# Shaping an antibody against a RelE/ParE family toxin

The target is a RelE/ParE family toxin from a type II toxin-antitoxin system in Verrucomicrobiota. Its binding site combines a loop near the N-terminus with the C-terminal helix and the tail beyond it.

Target sequence: MREIVFYESDLGNKPVEEFLDNLDPAPRAKVVRTLELLRAQHIVPSKFWQKLSGTNLWELRVEYAGNIYRLLAATAKGNRVILVHGFQKKSQKTPRQDMEIAEQRQKGYLQTHGYL

Starting antibody Fv: VH: QVQLQQSDAELVKPGASVKISCKASGYTSKSHHIHWAKQKPEQGLEWIGYIHLETGITKYNEKFKGKATLTADKSSSTAYMQLNSLTSEDSAVYFCKRTRDDHWGQGTTLTVSS VL: DIQMTQSPASLSVSVGETVTITCRASENINQELAWYQQKQGKSPQLLVYAADNLADGVPSRFSGSGSGTQYSLKINSLQSEDFGSYYCQHAIILPHTFGGGTRLEIK

This is the structural model for those sequences.
């Protein structure tokens, strides 16, 4: 089983929780259900959960009503999955800007909490 | 409620070492990271590093590696910073701070003088 | 390391005026920025965390804003107790560097 952690910055920013709170109820509910699958299931289909090539990030991908909702995640000790960035884009490929935000948050989180 | 109490001001000679303490009282569920910063008179602030009180794990600003050594006693919730091979450039006020706390420690003035 | 450029370095203003202090980061810090106030001879005190969140007990005449690399602290209707020094600090990655500071003086 995985421990799902929502990234909280050293200064108290909670960007993924904010992203989810700004979604309409129906797509939010589907994202939450998919996160519960990720938490509870030993094997998760790659259409929902895959490592991004050339990075140390993973992506949870949720489709709802023609929209694609994406959560970028870091992994850490203790089977932690740290959700570092959420966004909604029509592009199938993860945009460079969203990757850079996620990688920066991953670096900061691991520097202060990776060993916990 | 949470208070960071630092040790008293120090007057020391060049070449000596000093150990500054930072005791956390009023324990909370807030972060166990204690950060340290340096402020020379009429100058800005420099981040020195942190220590995690429970694990003892440290991270340093590269500038302060070899100058500063951070330790902790988790049973007393006290962090320590030792400064070695003191010179006049080490004369400053040193602060400790908990991650996400509103208040810093009161500061410890170090004067290095012959 | 991420450099923080704070301006102005000093400012002389009167009670009742509005003041804006800025910080520019050398790379994106994603709103991981704090503002501190420091009175002479005292430790810094948190004013704003996470770029735009007012710390508890801080008067509403203070506000923070910004994103990416550009951030501001605004003080509306300056009061006599607001004079002192102000610092920004980022906390996105180590080291957590500070801006050079702004001395706010009474005119």
């Amino acid at each position: 089983m995985r421990e799902i952690v929502f990234y909280e910055s050293d200064l108290g920013n909670k960007p993924v929780e904010e992203f989810l709170d700004n979604l309409d109820p129906a797509p939010r509910a589907k994202v939450v259900r998919t996160l519960e699958l990720l938490r509870a299931q030993h094997i998760v289909p790659s259409k929902f959960w895959q490592k991004l090539s050339g990075t140390n990030l993973w992506e949870l991908r949720v489709e709802y009503a023609g929209n694609i909702y994406r959560l970028l995640a870091a992994t850490a000790k203790g089977n932690r999955v740290i959700l570092v960035h959420g966004f909604q884009k029509k592009s199938q490929k993860t945009p460079r800007q969203d990757m850079e935000i996620a990688e920066q948050r991953q670096k900061g989180y691991l520097q202060t909490h990776g060993y916990l | 409620q949470v208070q960071l109490q630092q040790s008293d001001a120090e007057l020391v000679k060049p070449g000596a070492s000093v150990k500054i303490s930072c005791k956390a009282s009023g324990y909370t569920s807030k972060s166990h990271h204690i950060h340290w910063a340096k402020q020379k008179p009429e100058q800005g602030l420099e981040w020195i590093g942190y220590i995690h009180l429970e694990t003892g794990i440290t991270k340093y600003n590269e500038k302060f590696k070899g100058k500063a050594t951070l330790t902790a006693d988790k049973s007393s919730s006290t962090a320590y910073m030792q400064l070695n091979s003191l010179t006049s450039e080490d004369s400053a006020v040193y602060f400790c701070k908990r991650t996400r706390d509103d208040h810093w420690g009161q500061g410890t003035t170090l004067t290095v003088s012959s | 390391d991420i450099q923080m450029t704070q301006s102005p370095a000093s400012l002389s203003v009167s009670v009742g005026e509005t003041v804006t202090i800025t910080c520019r980061a050398s790379e994106n810090i994603n709103q991981e920025l704090a503002w501190y106030q420091q009175k002479q001879g005292k430790s810094p005190q948190l004013l704003v965390y996470a770029a735009d969140n007012l710390a508890d007990g801080v008067p509403s005449r203070f506000s923070g804003s910004g994103s990416g690399t550009q951030y501001s602290l605004k003080i509306n209707s300056l009061q006599s107790e607001d004079f002192g020094s102000y610092y920004c600090q980022h906390a996105i990655i180590l080291p957590h560097t500070f801006g050079g500071g702004t001395r706010l003086e009474i005119k």

All structures and binding outcomes here are computed predictions, not measurements. Antibody residues carry H: for the heavy chain or L: for the light chain, target residues have no prefix, and numbering is sequential along each chain.

At the start, H:H33, H:Y50, H:H52 and H:I57 meet the helix end and tail, between Q111 and L116. The light chain follows the helix from I101 to Q111, and both chains touch the loop from E8 to N13.

## 1. H:Y50M, H:T99R and L:L94V

With these mutations, computed binding goes down sharply. Originally, H:Y50 hydrogen bonds to Y115 and the Q111 backbone, H:T99 touches D10, and L:L94 rests on Q111. Methionine lacks tyrosine's hydroxyl, which may matter, but the variant cannot be placed reliably, so its contacts are unknown.

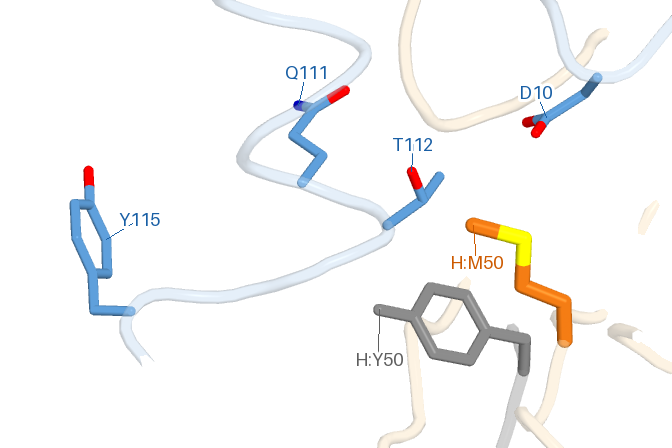
H:Y50M near Q111, T112 and Y115, with the old side chain gray, the new one orange and target residues blue. Throughout, dashed lines are the polar contacts of just the one model drawn; the text goes by what most predictions agree on, which may be fewer bonds.

## 2. H:H33T, H:I57V and L:E32H

Computed binding goes down relative to the start. H:T33 loses the histidine's contacts with T112, H113 and Y115, while H:V57 still touches Y115. L:H32 exchanges hydrogen bonds to S9 and N13 for one to Y7. H:Y50 also loses its bond to Y115, so a looser hold on the tail may contribute.

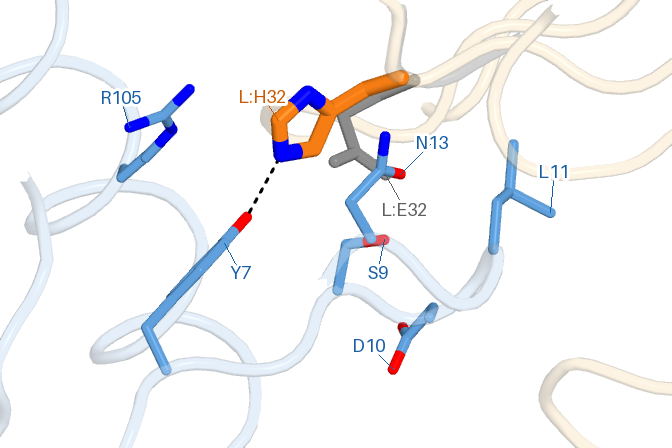
L:E32H beside Y7, S9, N13 and R105.

## 3. L:A34P, L:I92L and L:H96Y

This set sends computed binding far down. L:P34 and L:L92 still touch L11 and Q104 respectively, and L:Y96 adds a hydrogen bond to D10. However, the antibody shifts, breaking the bonds from H:H33 and H:Y50 to the helix backbone. Those losses probably outweigh the local gain.

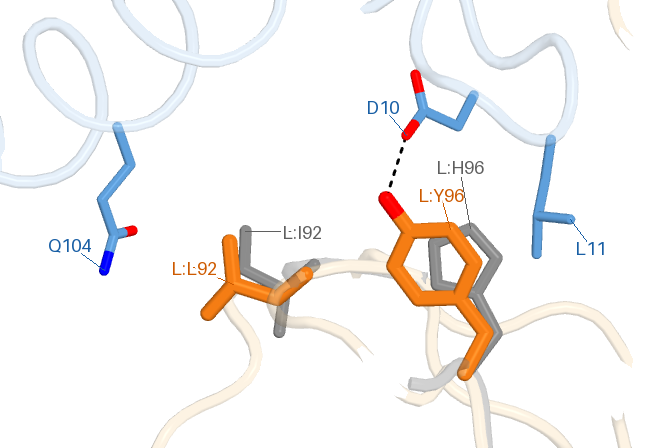
L:I92L and L:H96Y near Q104 and D10, with the old binder overlaid on the new pose.

## 4. H:T99F, L:L33P and L:N53K

Here computed binding goes up. The larger H:F99 keeps the D10 contact and reaches H113. Where L:N53 only grazed N13, lysine hydrogen bonds to it and forms a salt bridge with E18. L:P33 makes no lasting contact, while neighbouring L:E32 pairs with R105.

Added packing and complementary charges are both plausible causes. All three mutations carry forward in the best design so far.

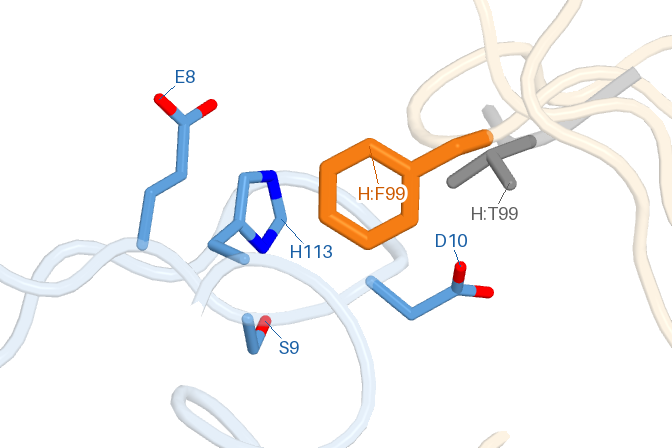
H:T99F with D10 and H113.

## 5. L:I93V

Computed binding holds about steady. Valine, one carbon smaller, keeps the contact with K107 and gives up Q104, suggesting that this position need not reach Q104. The mutation is not kept.

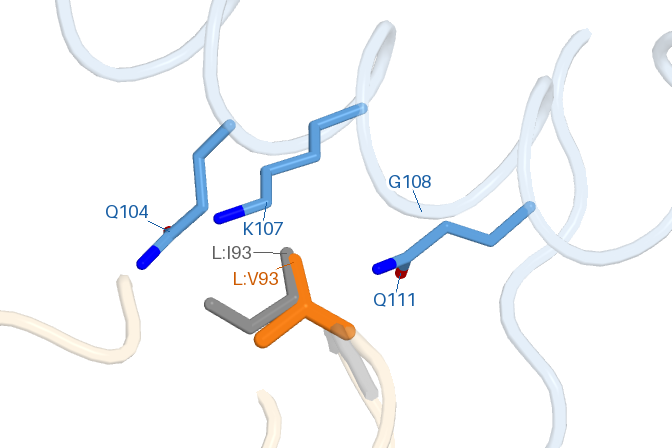
L:I93V beside Q104 and K107.

## 6. H:Y50R, H:K97S and L:I92T

Computed binding drops steeply. H:S97 loses the lysine's salt bridge to D10, while H:R50 forms its own and gives up tyrosine's bond to Q111. L:T92 still meets Q104. The antibody moves and H:H33 leaves T112 and H113, so supplying the positive charge from another position may distort the fit.

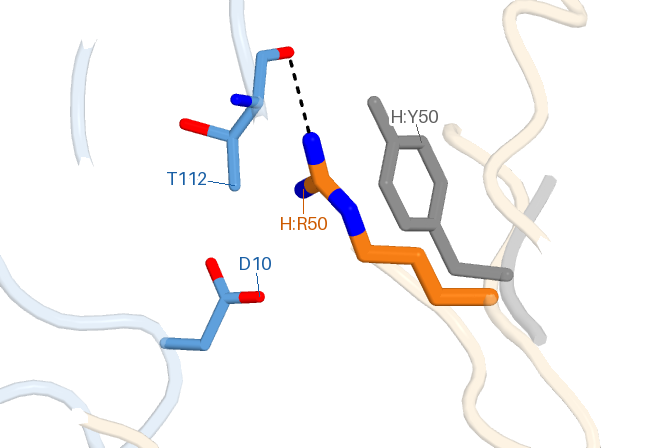
H:Y50R near D10 and T112, with the old binder overlaid on the new pose.

## 7. H:R100S, L:I93M and L:L94R

Together these take computed binding far down, and no dependable structure emerges. Serine cannot reproduce the salt bridge from H:R100 to E8, and L:R94 puts a long, charged side chain where leucine lay against Q111. Either could hurt, as could the flexible methionine near K107.

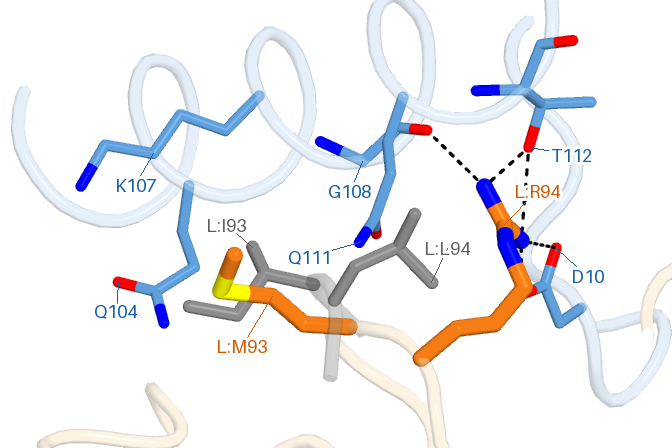
L:L94R and L:I93M near Q104, K107 and Q111.

## 8. L:E32D, L:I92V and L:L94T

The result is a large fall in computed binding. L:D32 trades the R105 salt bridge for hydrogen bonds to S9 and N13, L:V92 stays on Q104, and L:T94 adds a hydrogen bond to Q111. Meanwhile, heavy-chain contacts with H113 and L116 disappear. The smaller side chains at L:92 and L:94 may support the helix less well, despite the extra polar bonds.

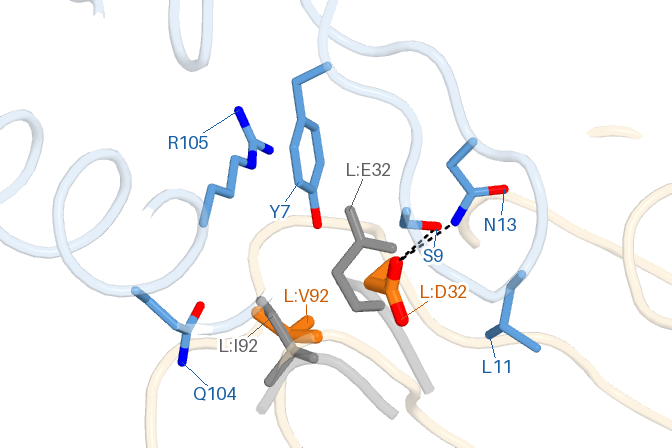
L:E32D and L:I92V among S9, N13, Q104 and R105.

## 9. H:I57F, L:K53L and L:L94T

Computed binding goes down heavily, and the complex is too uncertain to read. Leucine cannot replace the bonds from L:K53 to N13 and E18, and threonine offers Q111 less nonpolar surface. The effect of H:F57, at a position that touched Y115, cannot be separated from these.

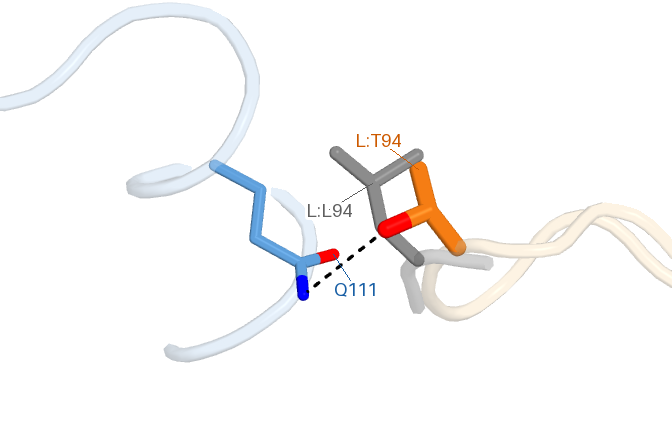
L:L94T beside Q111.

## 10. L:E32D

On its own, this mutation makes computed binding go up. The shorter acid leaves R105 and hydrogen bonds to S9. L:A91 moves from D10 to L11 and L:H96 meets D10, although L:K53 loses its bond to N13 and L:Y49 its packing on L11.

Aspartate seems to seat the target loop better, and it joins the best design so far. That also points to the accompanying mutations, or the combination, as the trouble in variant 8.

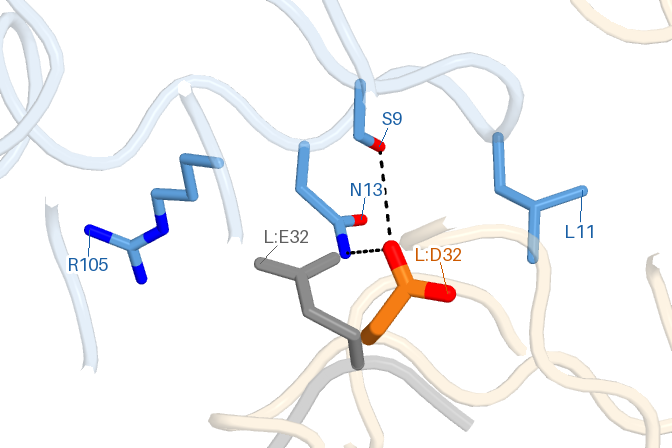
L:E32D with S9, N13 and R105.

## 11. H:I57F, L:P33L and L:A91G

Computed binding rises with this trio. H:F57 puts an aromatic ring against Y115, which H:H52 now touches too. L:L33 restores the original residue, without steady contact. L:G91 gives up alanine's packing on L11, perhaps leaving the loop room to settle, as H:R100 gains a bond to the S9 backbone. No single mutation can be credited, and all three are kept.

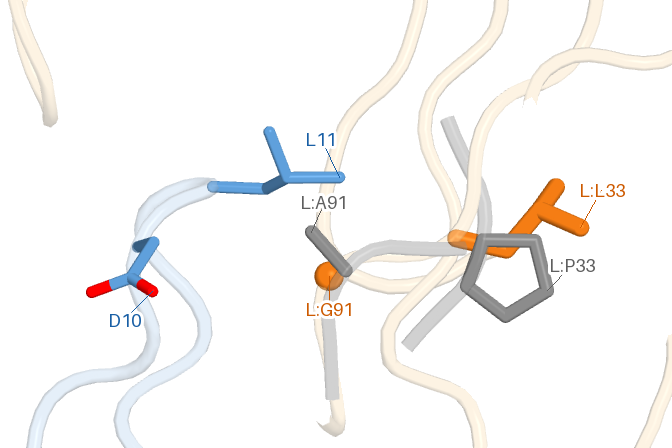
L:A91G and L:P33L near D10 and L11.

## 12. L:N30D, L:K53G and L:L94I

Computed binding falls a long way. L:D30 gains a salt bridge to R105 but loses the hydrogen bond to Q104, and L:G53 removes the bridge to E18. L:I94 keeps Q111 but loses T112, while H:H33 loses contacts around the tail. The missing lysine and the altered branching at L:94 are both suspects.

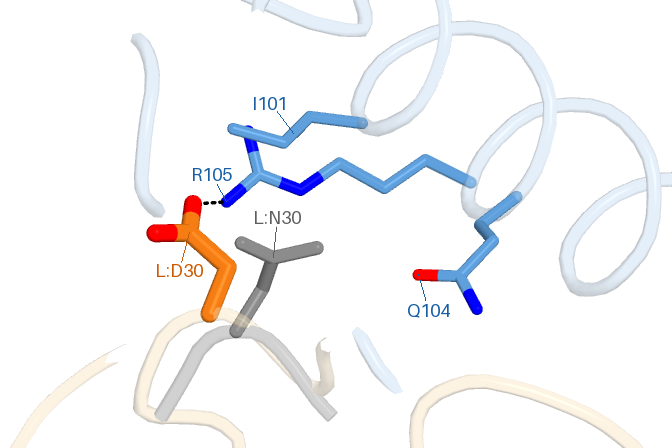
L:N30D beside I101, Q104 and R105.

## 13. H:F99L, L:Y49D and L:I92S

These mutations push computed binding sharply down. H:L99 keeps D10 but no longer reaches T112, and L:S92 only brushes Q104. L:D49, like the tyrosine before it, hardly engages the target. Thinner packing along the helix is a likely explanation.

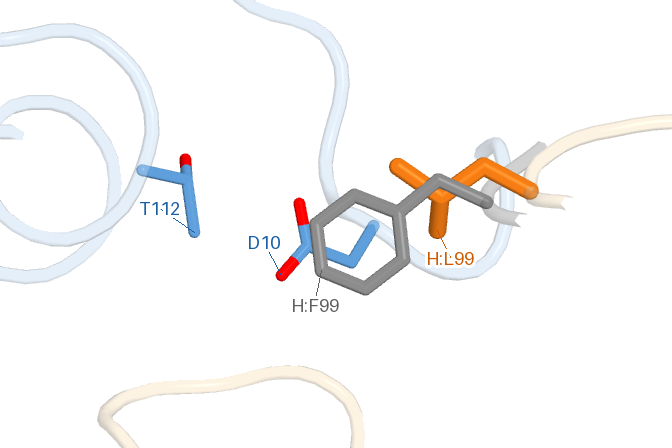
H:F99L with D10 and T112.

## 14. H:H33N, L:D32A and L:I93V

Computed binding is essentially unchanged. H:N33 keeps the bond to the T112 backbone but loses H113 and Y115. L:A32 drops the bond to S9, and L:V93 stays on K107. New packing on L11 from H:F99 and L:A34 may compensate. The lost contacts appear dispensable in this combination, but the variant is not adopted.

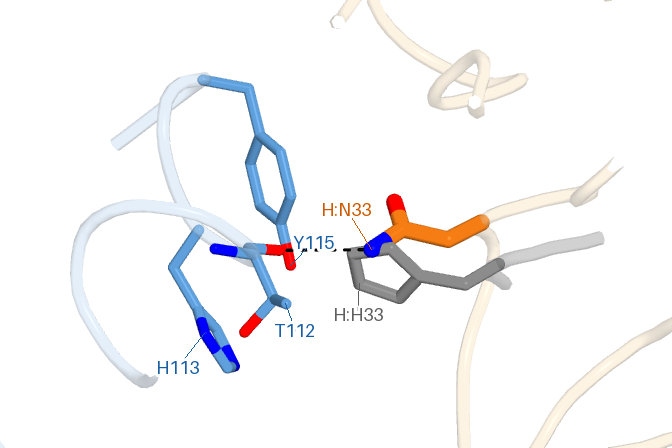
H:H33N near T112, H113 and Y115.

## 15. H:H52N, H:F57V and L:L94F

This time computed binding goes down. The smaller H:N52 and H:V57 let go of the tail, where rings had covered Y115 and L116. L:F94 holds Q111 but not T112. Uncovering the hydrophobic tail plausibly explains part of the decline.

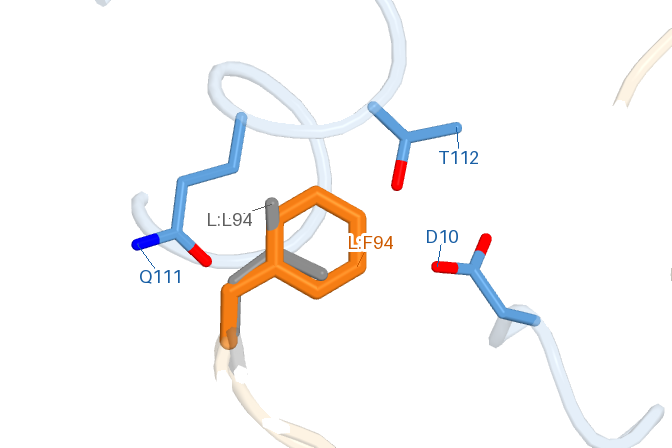
L:L94F beside Q111 and T112.

## 16. H:F57L, L:K53G and L:L94V

A steep drop in computed binding follows. H:L57 touches H113 instead of Y115, L:G53 cannot pair with E18, and L:V94 loses T112. H:H33 and H:Y50 also lose contacts with Y115, so the interface seems to loosen at both ends.

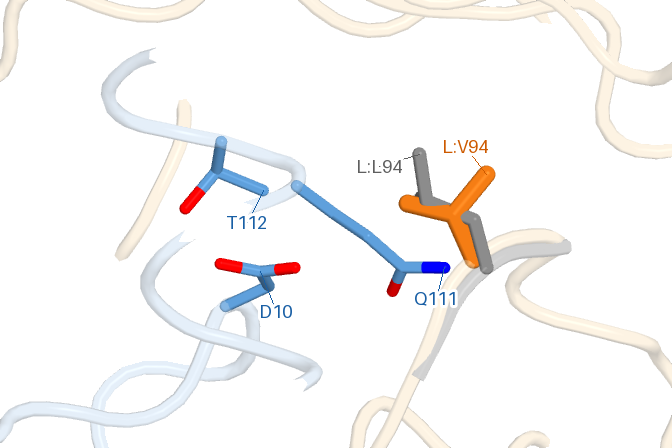
L:L94V near Q111 and T112.

## 17. H:T55M, H:F99L and L:Y49L

Computed binding moves down. H:M55 packs against Y115 and L116, and L:L49 against L11, where their predecessors made only glancing contact. But H:L99 swaps T112 for L11, H:Y50 leaves Y115, and H:H52 leaves L116. The new packing may simply displace better packing.

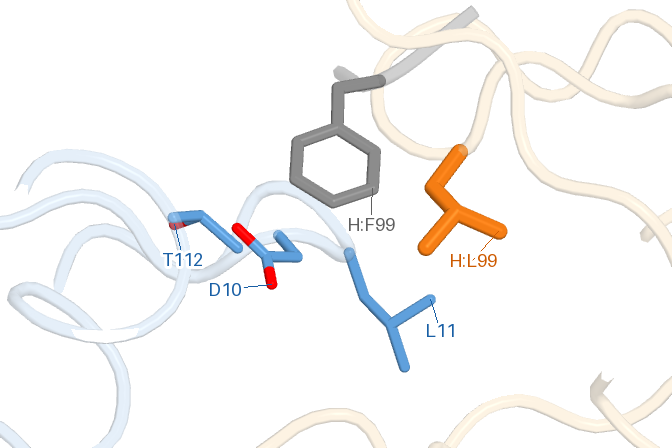
H:F99L among D10, L11 and T112.

## 18. H:R100Y, L:N30Q and L:D32E

Computed binding goes down by a wide margin. H:Y100 only skims the loop whose backbone arginine bonded from E8 to D10. Extra hydrogen bonds from L:Q30 to the helix and from L:E32 to N13 do not rescue the variant. Losing the arginine probably matters, as may reversing the mutation from variant 10.

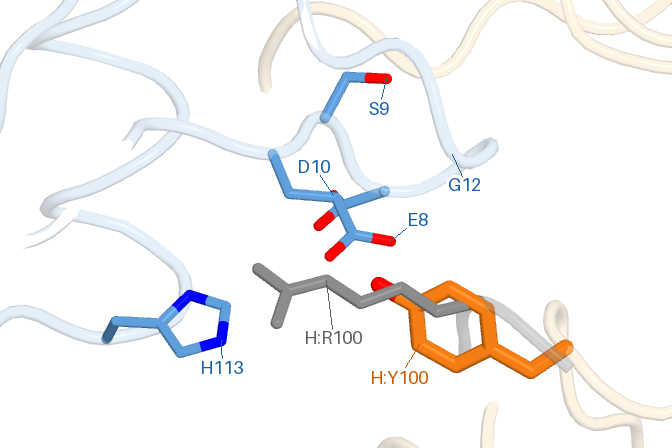
H:R100Y beside E8, S9 and D10.

## The best design and what the target favors

The best design is variant 11, with computed binding far above the start and a confidently predicted interface. It carries H:I57F, H:T99F, L:E32D, L:N53K and L:A91G.

Final sequence: VH: QVQLQQSDAELVKPGASVKISCKASGYTSKSHHIHWAKQKPEQGLEWIGYIHLETGFTKYNEKFKGKATLTADKSSSTAYMQLNSLTSEDSAVYFCKRFRDDHWGQGTTLTVSS VL: DIQMTQSPASLSVSVGETVTITCRASENINQDLAWYQQKQGKSPQLLVYAADKLADGVPSRFSGSGSGTQYSLKINSLQSEDFGSYYCQHGIILPHTFGGGTRLEIK

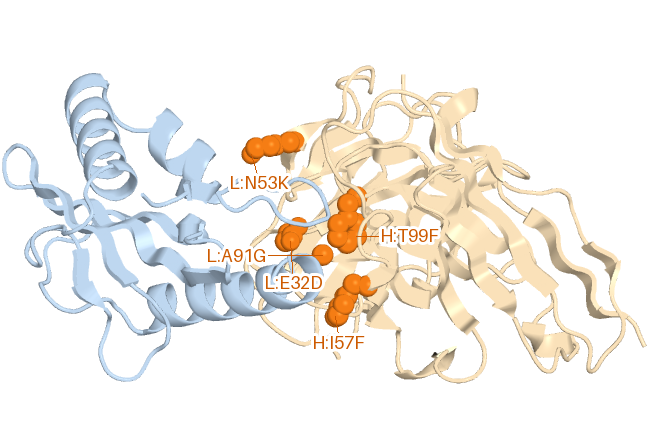
The final complex, with the target pale blue, the binder pale orange and side chains that differ from the start as orange spheres.

At the N-terminal loop, the predictions favor well-placed polar groups: arginine at H:100 along E8 to D10, histidine at L:96 against D10, and lysine at L:53 for nearby E18. At L:32 they prefer aspartate to glutamate, the only gain isolated by a single mutation.

Along the helix and tail, they favor close packing: isoleucine at L:92 on Q104, leucine at L:94 on Q111 and T112, phenylalanine at H:99 spanning D10 and T112, and rings at H:50, H:52 and H:57 around Y115. H:33 appears to need a side chain that can hydrogen bond to the T112 backbone, while L:93 accepts isoleucine or valine.

The predictions argue against replacing H:Y50, H:R100, L:K53, L:I92 or L:L94. Every variant that does so loses computed binding, although each carries other mutations too. They also discourage adding a hydrogen bond or salt bridge at the cost of the heavy chain's fit against the helix end and tail.